# Shaping a nanobody around a tryptophan on an MmcQ/YjbR protein

A tryptophan on a beta strand marks this site on a bacterial MmcQ/YjbR family DNA-binding protein, with a helix and several loops close by. The binder is a 115-residue nanobody. Nothing here is measured: both the structures and the effects of the mutations come from computer predictions.

Target sequence: MTATYHDDLEFLWKKFPGNAVWRRADTHKWYAALLKVPQSKLGLAGDEIITIIDLRLATADLAKLIDNDRYFPGYHMNKNHWYSIILDGRVTDAEIFDRLQTSYDLAH

Starting nanobody: QVQLQESGGGLVQAGGSLRLSCAASGSSVRILLTTWYRQAPGKQREWVATMFFLGQTTYASSVEGRFTLSRDNAKNTVYLQMNSLKPEDTAVYYCNLVSATGNYWGQGTQVTVSS

Structure prediction before any mutation:
Amino acid sequence: MTATYHDDLEFLWKKFPGNAVWRRADTHKWYAALLKVPQSKLGLAGDEIITIIDLRLATADLAKLIDNDRYFPGYHMNKNHWYSIILDGRVTDAEIFDRLQTSYDLAH
Amino acid sequence: QVQLQESGGGLVQAGGSLRLSCAASGSSVRILLTTWYRQAPGKQREWVATMFFLGQTTYASSVEGRFTLSRDNAKNTVYLQMNSLKPEDTAVYYCNLVSATGNYWGQGTQVTVSS
């Protein structure tokens, strides 16, 4: 699952330039992905293209977090370890950067 | 409101160098990602290079080894150093910034490389 999932995301990135994946230099593990997707892929009405960031979180914390409004099950990622945030201002810059740090730490 | 200004374009002979700047101004905002694209007349816009918020960079194969991203966090500016320029690098270069509040585009800066 993890190896196949990794390969699929890298293929998608190469096919759709402008999407991005962040890796830790020391562990080579992904800690963030930036994707442009139709909003229907998150279960929203319509097909407007939105930008999302995928981030890691501990599984127990994910179960508490997901609301399908601010925090969505991770798009194209292992949904037991990842969630998605829409980058349209509904979650503040300060919170996004705090969550990036948490995700980075979890990619140990 | 975030506003982007690209600068540093111009006319240069093949083999020369230019440094493009992408400066963000307006409301205080933290930048997650800076991407350069370019578009030559009659062609589709093409990805050139991306800088991630922790400083990681990635480049299109056509420019790798010749183009280098850097940044000045105090000025909230990302630079694209373009060395060993070729006529096929001629294009309008666009900067795109992504933050938690949205996507922002500059107006573009023309780069023309004469043979």
């Amino acid at each position: 699952m993890t190896a196949t999932y990794h390969d699929d995301l890298e293929f998608l990135w190469k096919k759709f330039p402008g999407n991005a994946v962040w890796r830790r230099a020391d562990t080579h593990k992904w800690y963030a992905a930036l994707l442009k997707v139709p909003q229907s892929k998150l279960g929203l009405a319509g097909d407007e293209i939105i930008t999302i960031i995928d981030l890691r979180l501990a599984t127990a914390d994910l179960a508490k977090l997901i609301d399908n409004d601010r925090y969505f099950p991770g798009y194209h990622m292992n949904k037991n370890h990842w969630y998605s945030i829409i980058l349209d201002g509904r979650v503040t810059d300060a919170e996004i950067f705090d969550r990036l740090q948490t995700s980075y730490d979890l990619a140990h | 409101q975030v506003q982007l200004q690209e600068s540093g374009g111009g006319l240069v002979q093949a083999g020369g160098s230019l440094r493009l700047s992408c400066a963000a101004s307006g409301s205080s905002v933290r930048i997650l990602l800076t991407t350069w694209y370019r578009q030559a007349p009659g062609k589709q816009r093409e990805w050139v290079a991306t800088m991630f918020f922790l400083g990681q960079t990635t480049y299109a194969s056509s420019v790798e080894g010749r183009f280098t991203l850097s940044r000045d966090n105090a000025k909230n500016t990302v630079y694209l150093q373009m060395n060993s320029l070729k006529p096929e690098d001629t294009a309008v270069y666009y900067c795109n910034l992504v933050s938690a509040t949205g996507n922002y585009w500059g107006q573009g800066t023309q780069v023309t490389v004469s043979s």

Numbering runs sequentially along each chain, without an antibody scheme. Every mutation is in the binder, and each trial starts from, and is compared with, the best design so far.

## CDR1 and CDR2 on the aromatic patch

What happens with R30->T, F53->M and T58->L? Binder R30 lies against target F97, binder F53 sits among target W22, Y31, F97 and L100, and binder T58 touches target W13. The variant is predicted to bind worse, and has no reliable pose. Losing an aromatic ring among so many target rings may contribute.

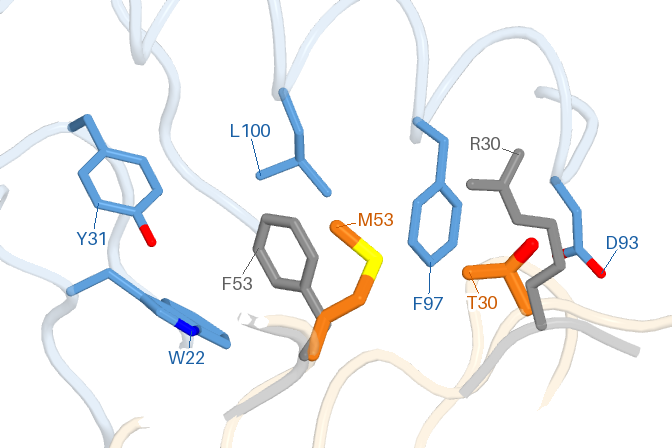
F53->M and R30->T, laid onto the earlier pose near target W22, Y31, D93 and F97, with old side chains gray, new ones orange and target residues blue. Here and below, any dashes link polar atoms that lie close in one sampled model; a bond that most other predictions lack is treated as absent in the text.

How do V29->I, F53->Y and T58->I compare? Binder V29 only grazes target D93, while the other two positions start as before. Predicted binding is about the same, so the starting design stays. Binder Y53 keeps target W22, F97 and L100 but loses Y31, and binder I58 spreads over target H6, L9, E10 and W13. Tyrosine probably preserves much of the ring packing, and the extra contacts bring no net gain.

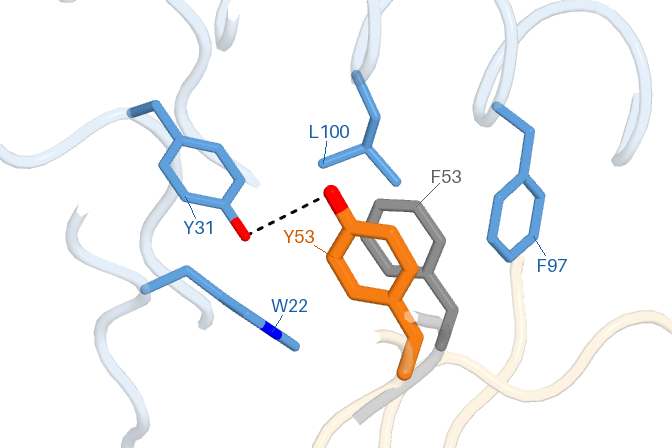
F53->Y among target W22, Y31, F97 and L100.

And F53->W with S99->N and G102->D? Binder F53 occupies the aromatic patch, while in CDR3 both S99 and G102 brush target L87, and S99 also target D93. This design is predicted to bind worse and finds no dependable pose. Tryptophan may be too bulky, or the new polar groups may suit the leucine poorly.

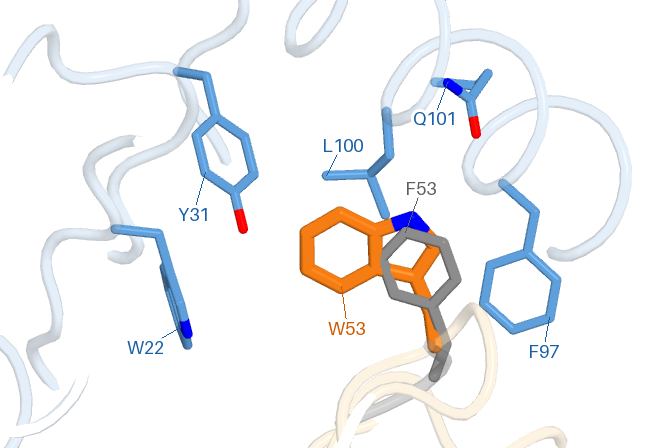
F53->W beside target W22, Y31, F97, L100 and Q101.

What about R30->Y and L33->T, both in CDR1? Binder R30 rests on target F97, and binder L33 on target W22 and L34. The pair is predicted to bind worse, with its placement uncertain. A short, polar threonine plausibly covers that hydrophobic surface less well, though the lost arginine could matter as much.

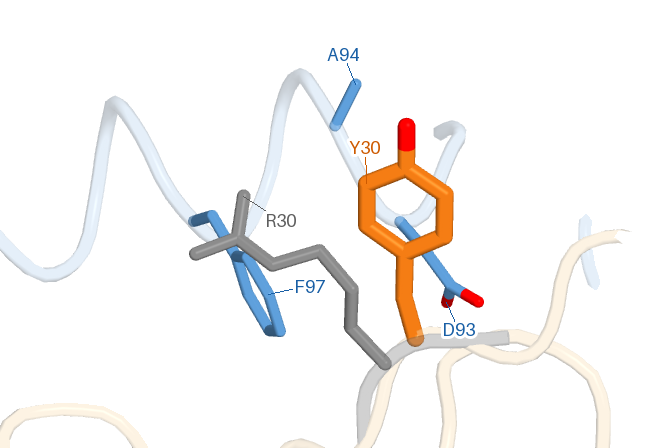
R30->Y near target D93, A94 and F97.

## The tryptophan and the loop before the helix

What follows from L32->I, F52->N and A100->S? Binder L32 touches target I96 and F97, and binder F52 covers target A20 and W22. Binder A100 hydrogen-bonds through its backbone to target D88, G89 and D93, and packs against D93 and I96.

The result is predicted to bind far better, and all three mutations are carried forward. Binder I32 now bridges target W22 and F97, binder N52 still touches target W22, and binder S100 keeps the backbone bonds to target D88 and G89. Binder R30 gains a salt bridge to target D93. A smaller residue at 52 may let the loops settle around the tryptophan, but no mutation can be credited alone.

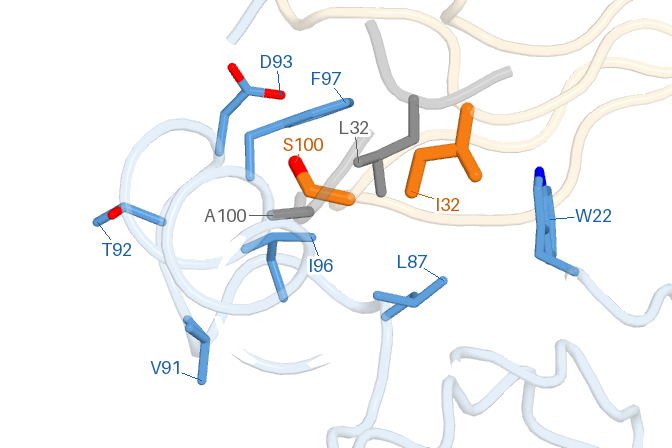
A100->S and L32->I near target W22, L87, D93, I96 and F97.

What do N52->F and Q56->H do? Binder N52 leans on target W22, and binder Q56 now has no lasting contact. The variant is predicted to bind far worse and lacks a trustworthy pose. Restoring phenylalanine may crowd the tryptophan, although histidine could share the blame.

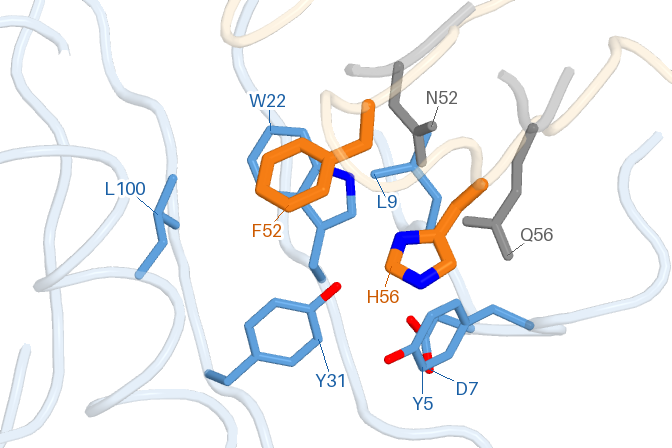
Q56->H and N52->F near target Y5, D7, W22 and Y31.

How does the design respond to F53->L, L54->D and V98->L? Binder F53 contacts target W22, F97 and L100, binder L54 skims target Y31, and binder V98 meets target L34. It is predicted to bind far worse, and no clear pose emerges. Removing a ring and adding a charge beside the aromatic patch could both be costly.

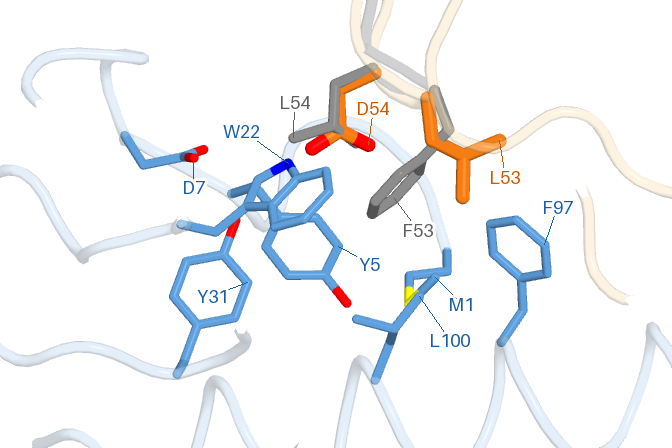
F53->L and L54->D, laid onto the earlier pose near target W22, Y31, F97 and L100.

Where do L33->F, T58->I and S100->F lead? Binder L33 touches target L34, binder T58 has no regular partner, and binder S100 lies against target D88, G89 and D93. This set is predicted to bind far worse, without a settled pose. Backbone bonds hold position 100 close to the target, probably leaving too little room for a ring.

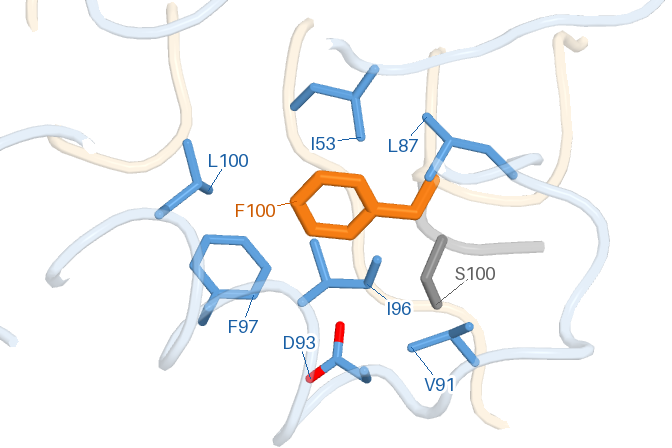
S100->F, laid onto the earlier pose near target L87, V91, D93 and I96.

What is the effect of R30->D with F53->Y? Binder R30 pairs with target D93 and lies on F97, while binder F53 touches target W22, F97 and L100. The design is predicted to bind far worse and cannot be placed with confidence. Since tyrosine was tolerated in an earlier combination, the likelier cause is the new aspartate facing target D93, where repulsion would replace a salt bridge.

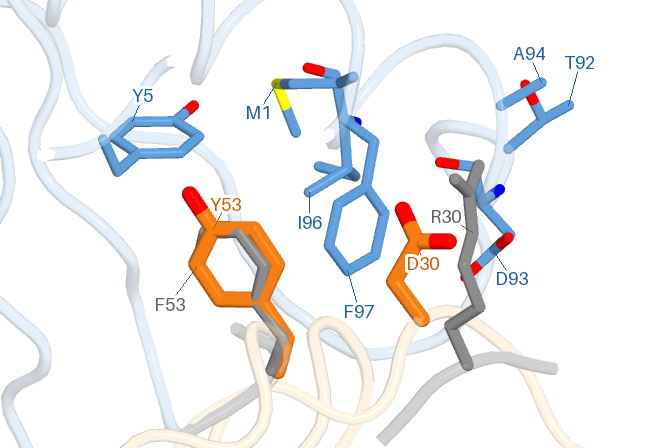
F53->Y and R30->D, laid onto the earlier pose near target D93, A94 and F97.

What comes of I32->L, Q56->K and S100->V? Binder I32 spans target W22 and F97, binder Q56 has no stable partner, and binder S100 holds the target's D88–G89 backbone. The variant is predicted to bind about as well, and is not kept. Binder L32 adds target L34, binder K56 forms a salt bridge with target D8, and binder V100 retains the backbone bonds while reaching target I96. Positions 32 and 100 appear to accept modest swaps, but the contacts do not explain why the additions yield nothing.

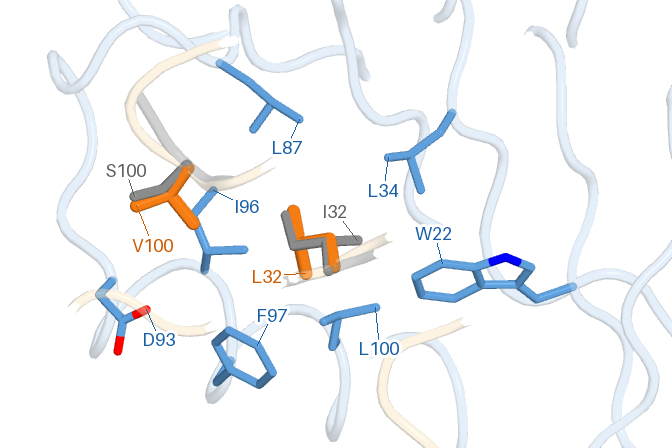
S100->V and I32->L near target W22, L34, D93, I96 and F97.

## The strand face and CDR3

How do L33->M, S100->T and N103->D fare? Binder L33 meets target L34, binder S100 bonds to target D88 and G89, and binder N103 hardly reaches target K36 and T51.

Together they are predicted to bind better, giving a new best design so far. Binder M33 lies across target A20 and W22, binder T100 hydrogen-bonds to target G89 and D93, and binder D103 makes a salt bridge with target K36. Binder Q56 gains bonds to target R23 and Y31, although binder R30 loses its salt bridge. The flexible methionine and the new charge pair are both plausible contributors.

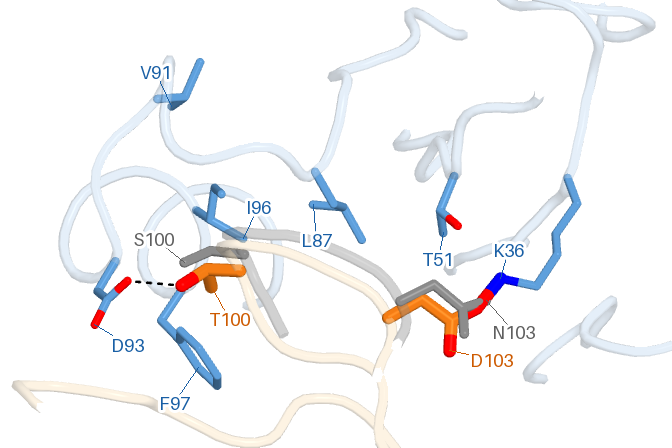
S100->T and N103->D near target K36, T51, D93, I96 and F97.

What if F53->L comes with V98->Q and S99->A? Binder F53 sits on target W22, F97 and L100, binder V98 on target L34, and binder S99 just reaches target L87. This version is predicted to bind worse. Binder L53 keeps the same partners, and binder Q98 exchanges target L34 for hydrogen bonds to target K36 and T51. Binder I32 and T100 both lose target F97, so weaker hydrophobic packing may outweigh the new bonds.

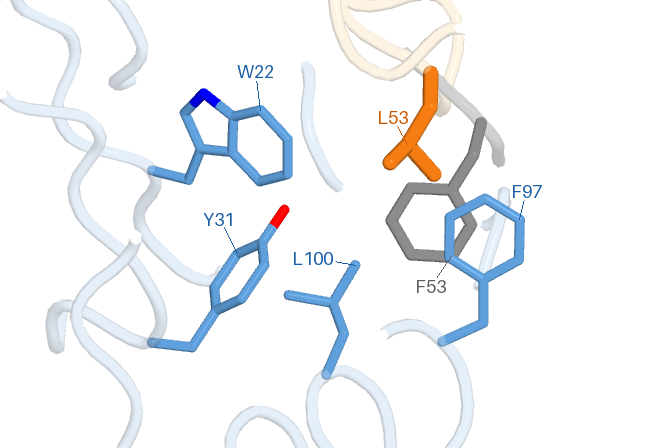
F53->L among target W22, Y31, F97 and L100.

What happens under M33->L, Q56->K and D103->N? Binder M33 covers target A20 and W22, binder Q56 bonds to target Y31 and the R23 backbone, and binder D103 pairs with target K36. The variant is predicted to bind far worse. The pose shifts, binder K56 finds no lasting partner, binder N103 merely touches target T51, and binder N52 and F53 leave target W22. Removing polar anchors on both sides may loosen the hydrophobic center.

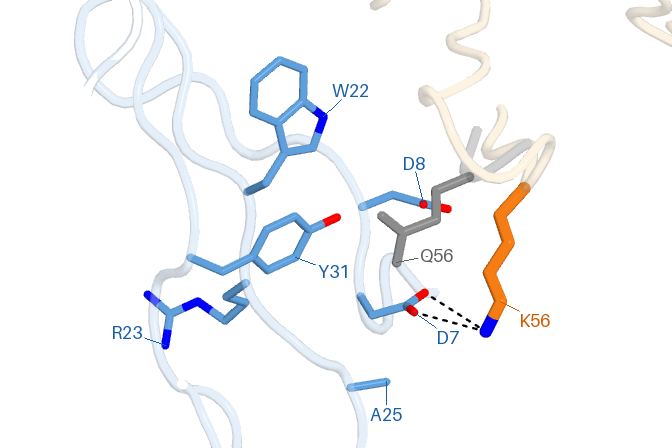
Q56->K near target D7, D8, W22, R23 and Y31.

How about S99->T and T100->S? Binder S99 grazes target L87, while binder T100 bonds to target G89 and D93 and touches I96 and F97. The pair is predicted to bind better, and both mutations are kept. Binder S100 again bonds to the backbone of target D88 as well as G89, binder R30 recovers its salt bridge to target D93, and binder V29 packs there too. Binder T99 still makes little contact, so any effect it has may come through loop shape.

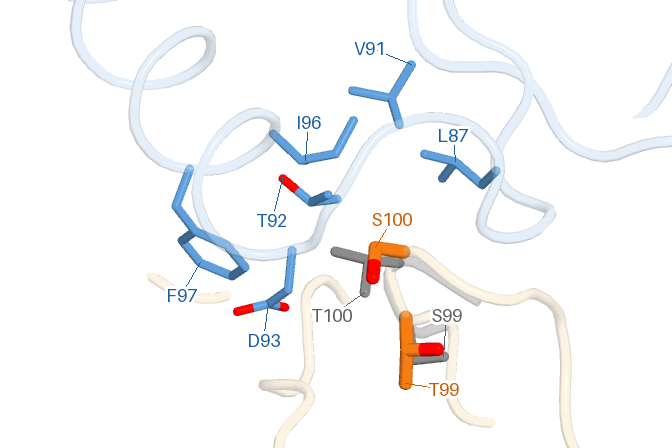
S99->T and T100->S near target L87, V91, D93 and I96.

What do M33->L, L54->V and V98->G bring? Binder M33 touches target W22 and L34, binder L54 target Y31 and Y104, and binder V98 target L34. The design is predicted to bind far worse, with no convincing pose. All three replacements have less reach, which probably leaves hydrophobic surface uncovered.

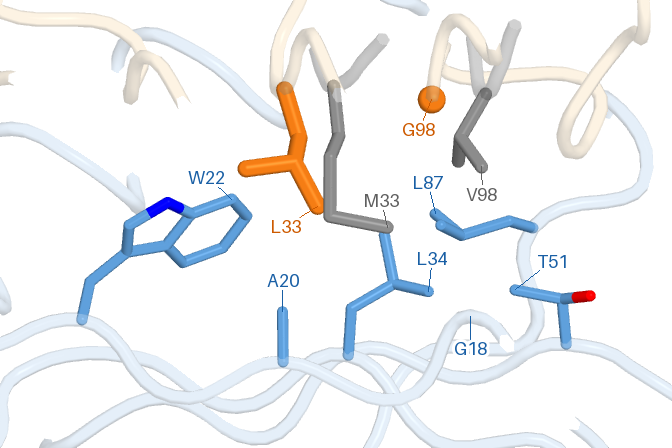
M33->L and V98->G near target A20, W22, L34 and L87.

## The edges of the interface

How do I31->V and G102->R change things? Binder I31 lightly touches target F97, and binder G102 makes a backbone hydrogen bond with target L87. They are predicted to bind worse. Binder V31 remains peripheral, but binder R102 loses the backbone bond, and binder R30 its salt bridge. Glycine may allow a backbone shape that larger residues disfavor.

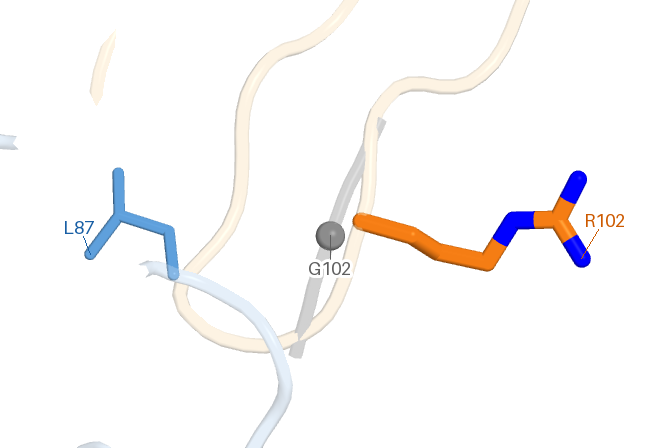
G102->R beside target L87.

And V29->Y, Q56->V and G102->W? Binder V29 rests on target D93, binder Q56 bonds to target R23 and Y31, and binder G102 to target L87. This variant is predicted to bind far worse. The nanobody shifts: its Y29 has no consistent contact, its V56 touches target T2 instead, and its W102 only brushes target L87. Binder R30 also loses its bonds to target D93, so several polar anchors vanish together, probably explaining the drop.

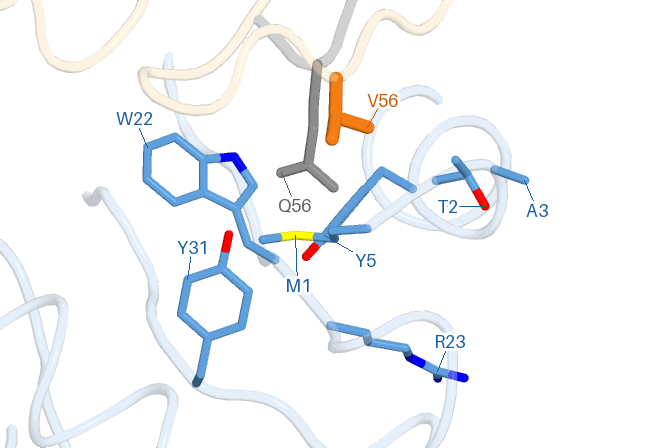
Q56->V near target T2, Y5, W22, R23 and Y31.

## What the target asks of a binder

The best design overall carries L32->I, L33->M, F52->N, S99->T, A100->S and N103->D. It has a confidently modelled interface and is predicted to bind far better than the start.

Final nanobody: QVQLQESGGGLVQAGGSLRLSCAASGSSVRIIMTTWYRQAPGKQREWVATMNFLGQTTYASSVEGRFTLSRDNAKNTVYLQMNSLKPEDTAVYYCNLVTSTGDYWGQGTQVTVSS

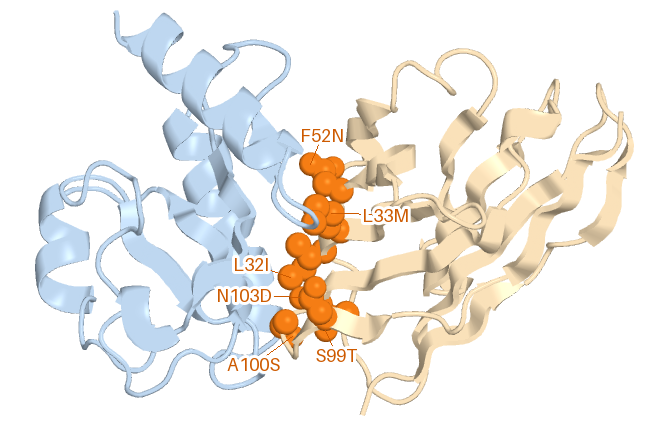
The final complex, with the target pale blue, the binder pale orange and side chains that differ from the start as orange spheres.

The predictions favor close hydrophobic cover of target W22, L34 and F97. On the binder, that means isoleucine or leucine at 32, methionine at 33, phenylalanine at 53 and valine at 98, with a compact asparagine at 52 and leucine at 54 against target Y31 and Y104.

Around this center they favor polar anchors: binder R30 to target D93, binder D103 to target K36, and binder Q56 to target R23 and Y31. CDR3 bonds through its backbone to target L87, D88 and G89, which suits a small residue such as serine at 100 and glycine at 102, with threonine at 99 alongside.

They disfavor an acid at binder position 30, a ring at 100, replacing the glycine at 102 and trimming the hydrophobic center. Because the mutations came in groups, each single preference remains an inference.